# Side-chain swaps in a nanobody against a DUF3027 protein

The target is a DUF3027 domain-containing protein from Actinomycetes.

Target sequence: MAEHVGRSKKTLDGIHARWIARRHRNTDDLTYRDEWYDEQCGGCRFWFPLAGEMGSDYGACANGDSPFDGRVMFEHDGCAAFEEADEWVTPESM

Starting nanobody, numbered sequentially along the chain: QVQLVESGGGLVQVGGSLRLSCVVSGSDLDYYTLGWYRQAPGKRREMVADINYYGRTYYAGSVKGRFTISRDNAKKTSYLQMNNVKPEDTGVYYCRLRSYGVYWGQGTQVTVSS

This is the structural model for those sequences.
Amino acid sequence: MAEHVGRSKKTLDGIHARWIARRHRNTDDLTYRDEWYDEQCGGCRFWFPLAGEMGSDYGACANGDSPFDGRVMFEHDGCAAFEEADEWVTPESM
Amino acid sequence: QVQLVESGGGLVQVGGSLRLSCVVSGSDLDYYTLGWYRQAPGKRREMVADINYYGRTYYAGSVKGRFTISRDNAKKTSYLQMNNVKPEDTGVYYCRLRSYGVYWGQGTQVTVSS
Repeated sequence: MAEHVGRSKKTLDGIHARWIARRHRNTDDLTYRDEWYDEQCGGCRFWFPLAGEMGSDYGACANGDSPFDGRVMFEHDGCAAFEEADEWVTPESM
Repeated sequence: QVQLVESGGGLVQVGGSLRLSCVVSGSDLDYYTLGWYRQAPGKRREMVADINYYGRTYYAGSVKGRFTISRDNAKKTSYLQMNNVKPEDTGVYYCRLRSYGVYWGQGTQVTVSS
């Protein structure tokens, strides 16, 4: 019987490697704008972190005005509809 | 108020090693991410590495395999171990803390000489 993927650190690291490769904004790209370091999904008002430790890196965007509404996003990612949260939201605080 | 103090910068020879430290003070913050960024004259600011509260790390492609980020949550300190340094690693290294907002340290100079 296969265990849930969330129980295996090795499997989670593999998932992270695949998902981070699909990010919209890559900090390694020459097109990454300096101001975007302050406008990342992890600090966005509309961020819904995933459960568990994955939620420190990935969350769903819940902004109906974003092209990424309903999509799982890396916390360094972002979009033009960013709105700063007035609190730090983690899987533990929800 | 949150303060970030970097230390450990200096001159290092190509192929050598250097360890940077960043101490967070003046904070009751929980669940923050600590990171290291760098900037050389005439170049854009570059993300180097970060580490979340649970210890998961992320590295820029240019440093992966050579640099290691770590943190000690009890000491509120982040470390950047720089091994096998190259001339392109020269620059000012900044500590970054992300929680509600983003906080930056003052920077520490790293110079790689041949």

All structures and binding outcomes here come from prediction, and none has been measured.

## CDR2 and the base of CDR3

Trial 1 makes two swaps in the starting nanobody, R56Y in CDR2 and R96G in CDR3. Binder R56 forms a salt bridge with D57 on a target helix, while binder R96 hydrogen-bonds to target Q40 and the backbone of target Y37. The pair is predicted to diminish binding, so the starting design remains the current lead. The variant has no reliable placement on the target. Tyrosine lacks the charge for a salt bridge and glycine has no side chain to donate hydrogen bonds, so either swap could be responsible.

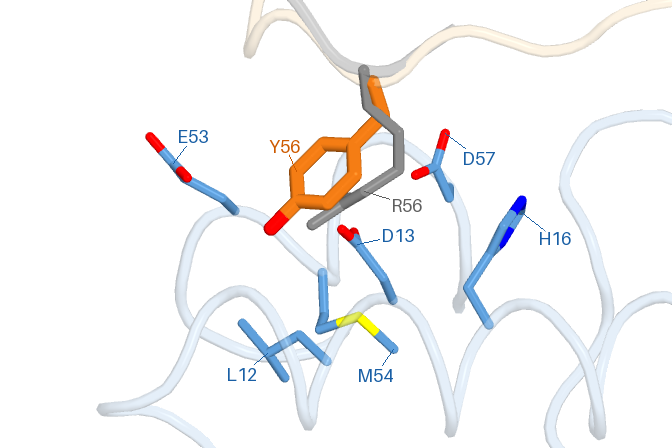
The R56Y swap beside target D13, H16, E53 and D57, with the old side chain in gray, the new one in orange and target residues in blue. The close-ups each come from a single predicted structure, whose polar contacts are dashed; the discussion ignores those that don't recur across predictions.

Trial 2 combines Y54R and R56L in CDR2. Binder Y54 rests against the target's helical E53 and S56, close to the salt bridge between binder R56 and target D57. Together the swaps are predicted to diminish binding, and the model does not settle on a bound arrangement. An arginine at 54 apparently cannot stand in for the one at 56, although the two effects cannot be separated.

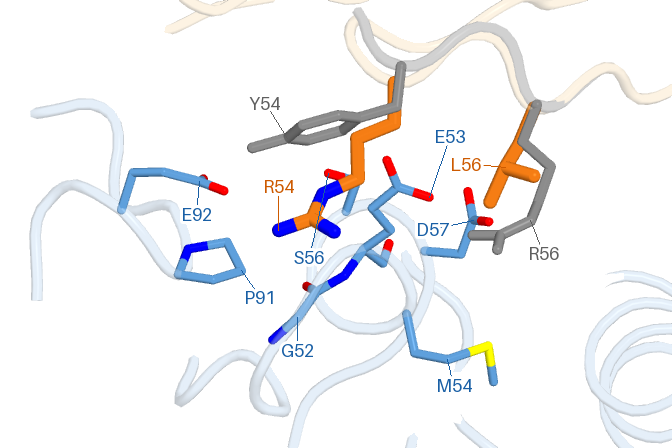
Y54R and R56L near target E53, S56 and D57.

Trial 3 tests R56Q alone, again replacing the partner of target D57. This single swap is predicted to diminish binding and leaves the complex uncertain. Glutamine is polar and can donate hydrogen bonds, but it is shorter and neutral. The result suggests that this acidic patch needs arginine's positive charge, its reach, or both.

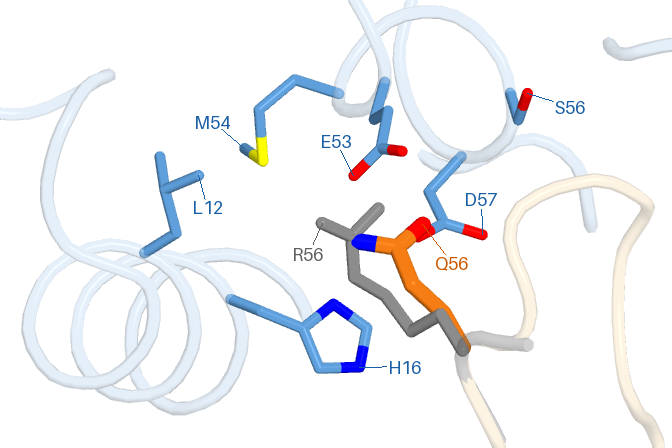
R56Q with target H16, E53, S56 and D57.

Trial 4, Y58F, removes a hydroxyl from CDR2. Binder Y58 lies against target I20, F74 and H76 and hydrogen-bonds to target R23. Predicted binding is essentially unchanged, and the swap is not kept. F58 retains the packing and still touches R23, without the hydrogen bond. The ring therefore seems to matter more than the hydroxyl on this partly hydrophobic surface.

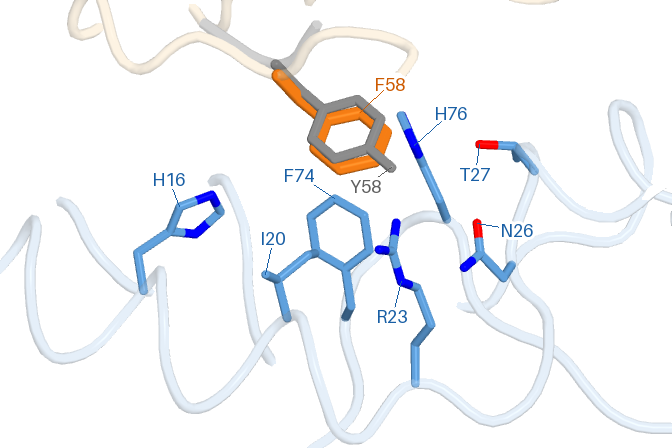
Y58F among target I20, R23, F74 and H76.

Trial 5 introduces D50L in CDR2. Binder D50 hydrogen-bonds to H76 in a target loop, while sitting close to the like charge of target E75. Leucine is predicted to diminish binding sharply, with no dependable structure for the complex. The swap removes a possible repulsion, but it also puts a nonpolar group beside polar target residues. The hydrogen bond to H76 is probably worth more than any relief from E75.

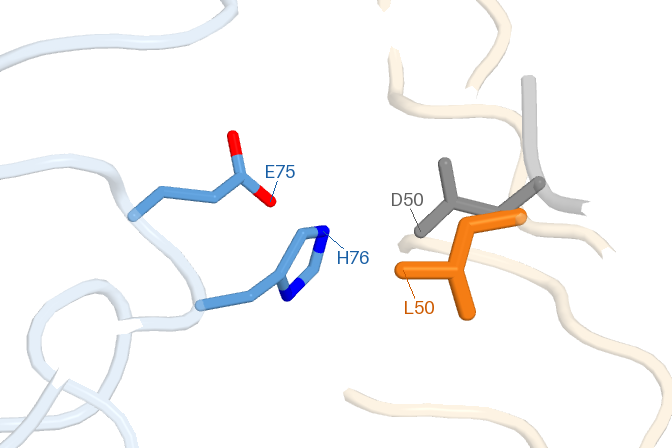
D50L next to target E75 and H76.

## The CDR3 arginines and neighbouring loops

Trial 6 pairs R96F with R98K in CDR3. Binder R96 bonds to target Q40 and the target Y37 backbone. Binder R98 lies against target G42 and E75, hydrogen-bonding to the backbone of the former and forming a salt bridge with the latter. The combination is predicted to diminish binding, and its position on the target is unresolved. Phenylalanine's ring cannot replace the hydrogen bonds, and lysine keeps the charge but lacks arginine's broad, flat donor group. Either loss may contribute.

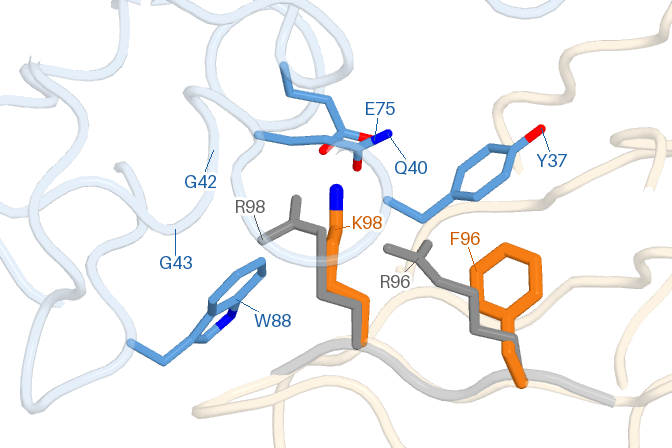
R96F and R98K facing target Y37, Q40, G42 and E75.

In trial 7, Y54G removes the CDR2 ring that contacts target E53 and S56. The prediction shows about the same binding, and the current lead keeps its tyrosine. G54 only grazes E53. Nearby, binder Y58 leaves target H76 and gains packing and a hydrogen bond with target H16. The ring at 54 appears dispensable, perhaps partly because its neighbour adjusts.

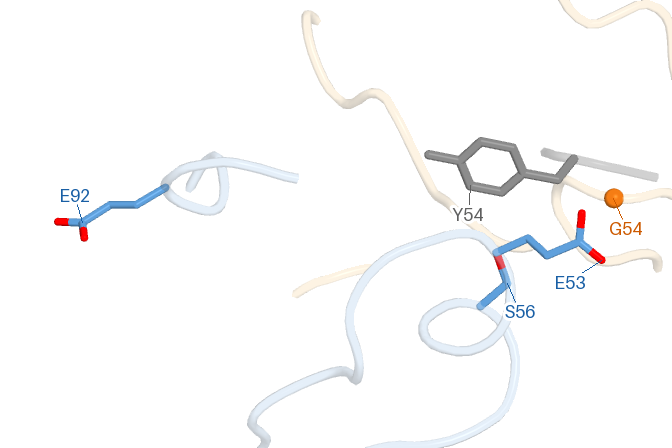
Y54G beside target E53 and S56.

Trial 8 makes R96Y on its own, replacing the arginine that bonds to target Q40 and the backbone of target Y37. Tyrosine is predicted to diminish binding, and no convincing complex emerges. A hydroxyl on a rigid ring probably cannot reproduce the geometry of a flexible side chain with several donors. This also shows that a change at 96 can be costly without any change at 56 or 98.

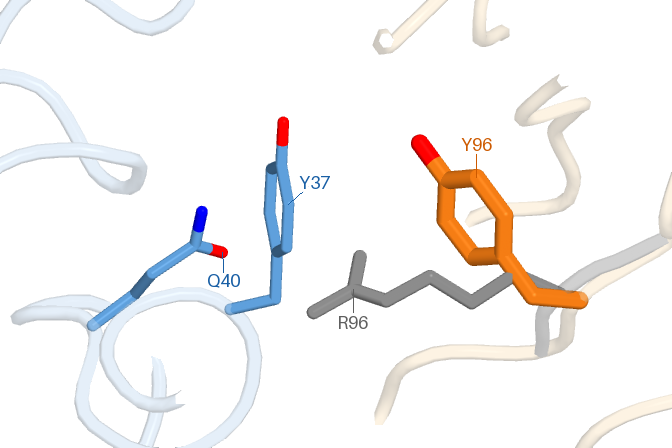
R96Y with target Y37 and Q40.

Trial 9, D50N, exchanges the binder acid next to target E75 and H76 for an amide of similar size. The swap is predicted to diminish binding, though less severely than D50L, and the bound arrangement is again uncertain. Asparagine can still form hydrogen bonds, so polarity alone seems insufficient. A charged carboxylate may be the better acceptor for H76, despite the nearby E75.

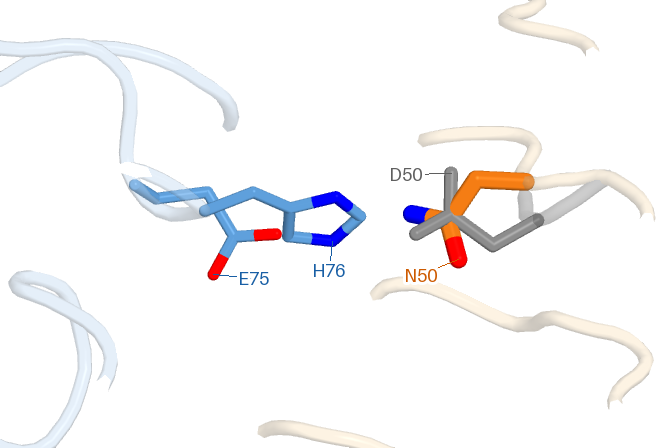
D50N alongside target E75 and H76.

Trial 10 joins Y32W in CDR1 with R98K in CDR3. Binder Y32 has no consistent contact with the target, whereas binder R98 engages target G42 and E75. These swaps are predicted to diminish binding, and the variant cannot be placed with confidence. Lysine may fail to reach both of the arginine's partners, but the bulky tryptophan could also interfere. R98K appears here and in trial 6 only alongside another swap, so its own cost is unknown.

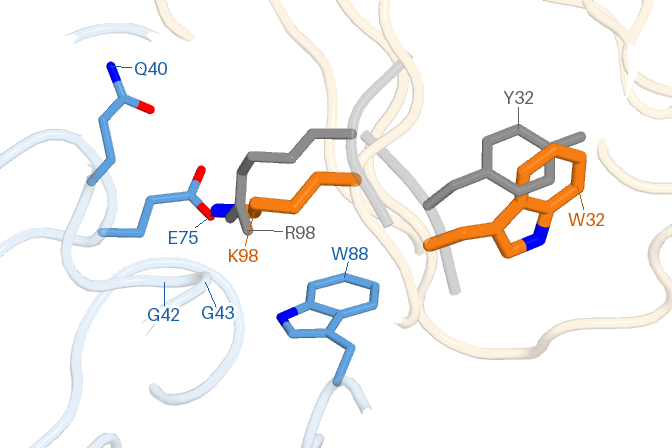
Y32W and R98K near target G42, E75 and W88.

## CDR3 position 100 and the CDR2 face

Trial 11 makes Y100P in CDR3, where the binder tyrosine rests on W88 in a loop near the target's C-terminus. Proline is predicted to boost binding, and this variant becomes the current lead. P100 keeps the contact with W88 and also packs against target D86 and E87. Its compact ring may fit closer to this loop, and proline often stacks well on tryptophan. Its restricted backbone could also steady CDR3.

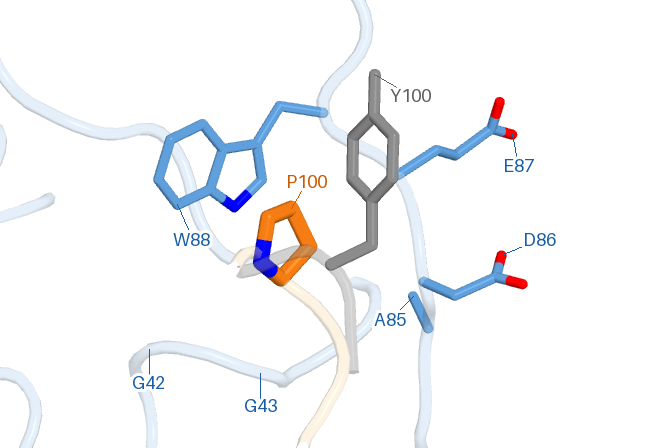
Y100P at target D86, E87 and W88.

Trial 12 applies R56Y alone to the current lead, which carries P100. Here binder R56 lies against target H16 as well as forming its salt bridge with target D57. The swap is predicted to diminish binding greatly, leaving no trustworthy model of the complex. An aromatic ring could in principle pack on histidine, but it cannot pair with the charge of D57. As with glutamine, losing that pairing is the likely cause.

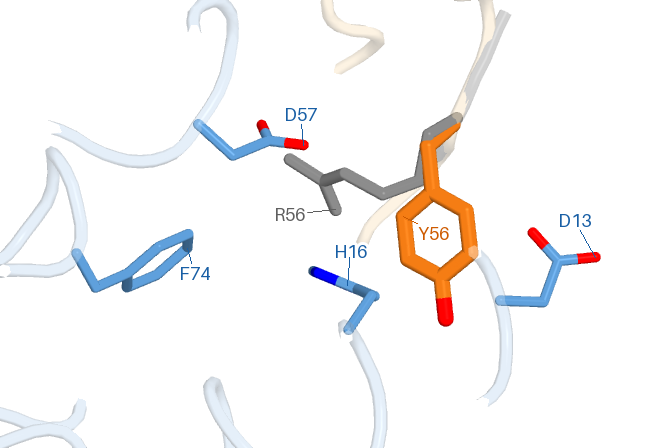
R56Y among target D13, H16, D57 and F74.

Trial 13, D50E, lengthens the binder acid that hydrogen-bonds to target H76 and sits near target E75. The longer side chain is predicted to boost binding, and E50 joins P100 in the current lead. E50 has the same hydrogen bond and the same like-charged neighbour, while binder P100 loses its contacts with target D86 and E87. These contacts do not explain the gain. The added length may give the carboxylate a more comfortable approach to H76.

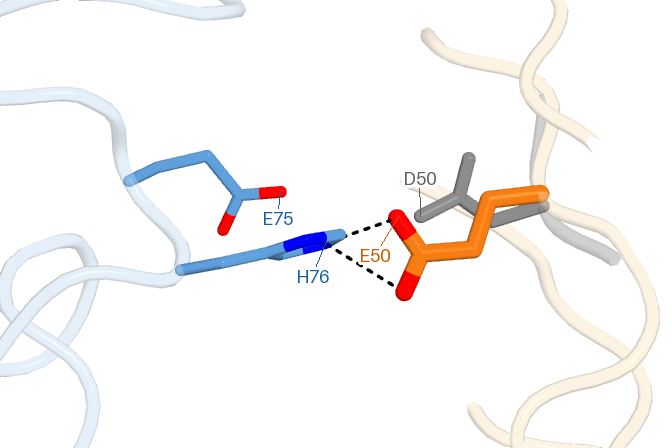
D50E beside target E75 and H76.

Trial 14 introduces Y58D, replacing a CDR2 ring that packs against target I20 in the current lead. Aspartate is predicted to diminish binding by a wide margin, and the tyrosine stays. D58 makes no lasting contact with the target. The binder framework also loses hydrogen bonds, from R44 to the target Y32 backbone, from R45 to the target D34 backbone, and from the G61 backbone to target D28. Binder R98 gains contact with target W88, and binder P100 with target E87, but these do not compensate. Since phenylalanine is tolerated, a short, charged side chain probably fails to cover this hydrophobic spot and lets the nanobody shift.

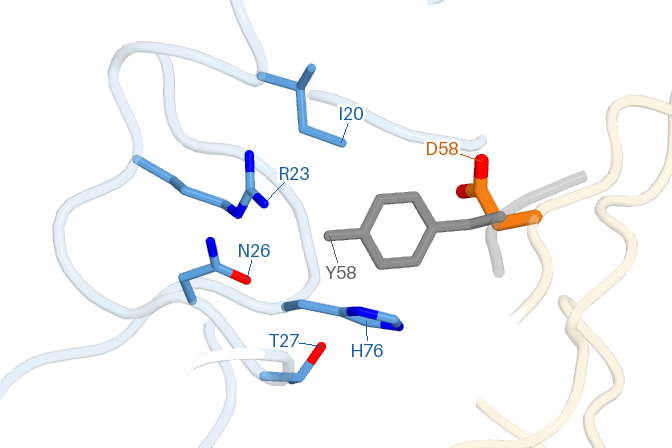
Y58D near target I20, R23 and H76.

## CDR1 and the base of CDR3

Trial 15 makes the adjacent CDR1 swaps Y31M and Y32F. Binder Y31 only brushes target W88 and E92, and binder Y32 has no persistent contact. The pair is predicted to boost binding, and both swaps enter the current lead. M31 stays largely clear of the target, but F32 packs against target W88, and binder P100 regains target D86 and E87. A nonpolar ring beside the tryptophan is a plausible source of the gain, although neither swap is tested alone.

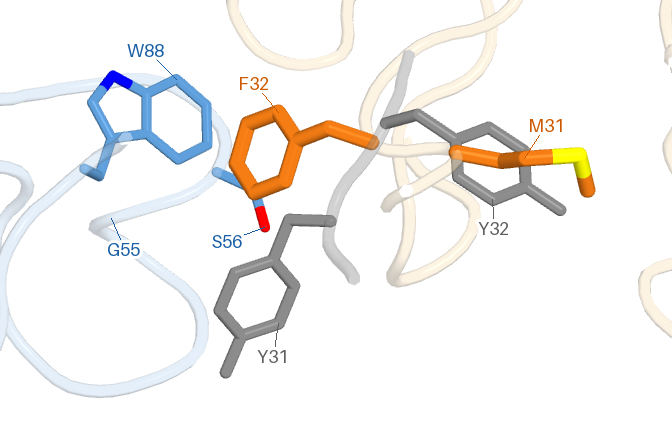
Y31M and Y32F with target G55, S56 and W88.

Trial 16 tests R96Y in this new background, where binder R96 still hydrogen-bonds to target Q40 and the target Y37 backbone. The swap is predicted to diminish binding severely and is discarded. No well-defined complex is obtained. The gains elsewhere apparently cannot make up for these hydrogen bonds, in agreement with trial 8.

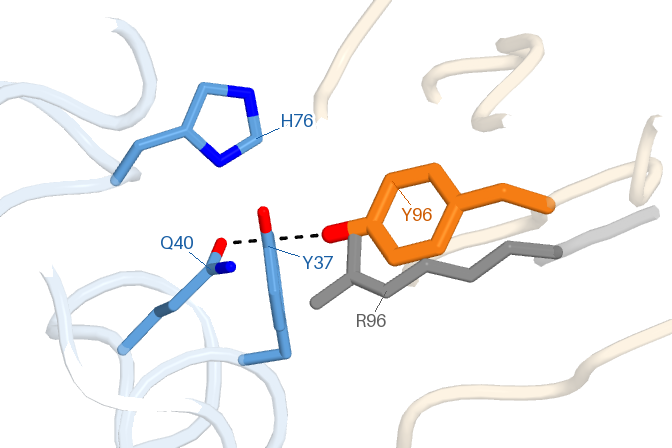
R96Y near target Y37, Q40 and H76.

## The resulting interface

The best design overall is that of trial 15, which carries Y31M, Y32F, D50E and Y100P. It is predicted to bind much better than the starting nanobody, though its modelled interface is only moderately confident.

Its sequence is: QVQLVESGGGLVQVGGSLRLSCVVSGSDLDMFTLGWYRQAPGKRREMVAEINYYGRTYYAGSVKGRFTISRDNAKKTSYLQMNNVKPEDTGVYYCRLRSPGVYWGQGTQVTVSS

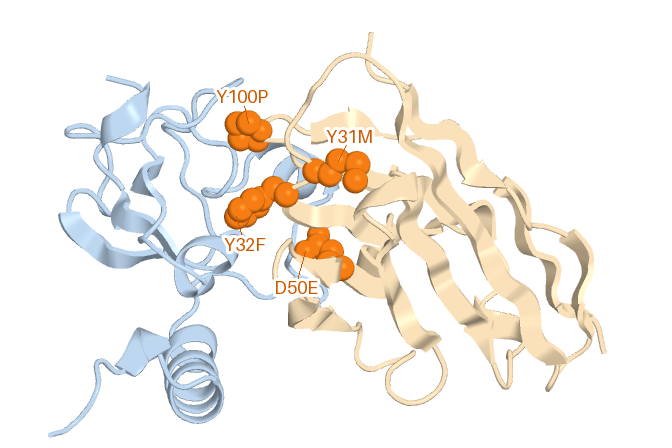
The whole final complex, with the target in pale blue, the binder in pale orange and the side chains that differ from the start as orange spheres.

The predictions favor arginines facing the target's acidic and polar groups. In the final model, binder R56 forms salt bridges with target D13, E53 and D57, and binder R96 bonds to target Q40 and the target Y37 backbone. Binder R98 pairs with target E75 and is prudent to keep, though the evidence is less direct. Binder position 50 favors an acid facing target H76, with glutamate preferred to aspartate.

Rings suit the hydrophobic spots. Binder position 58 takes tyrosine or phenylalanine against target I20 and F74. Target W88 is well served by proline at binder position 100, probably helped by phenylalanine at 32, while position 54 can do without its ring. In the framework, binder Y37, R45, M47 and W104 gather around target Y37, with R45 also forming salt bridges to target D34 and D38, but no trial varies them.

The predictions argue against neutral replacements for binder R56 or R96, against aspartate at 58, and against removing the acid at 50 merely because target E75 is close.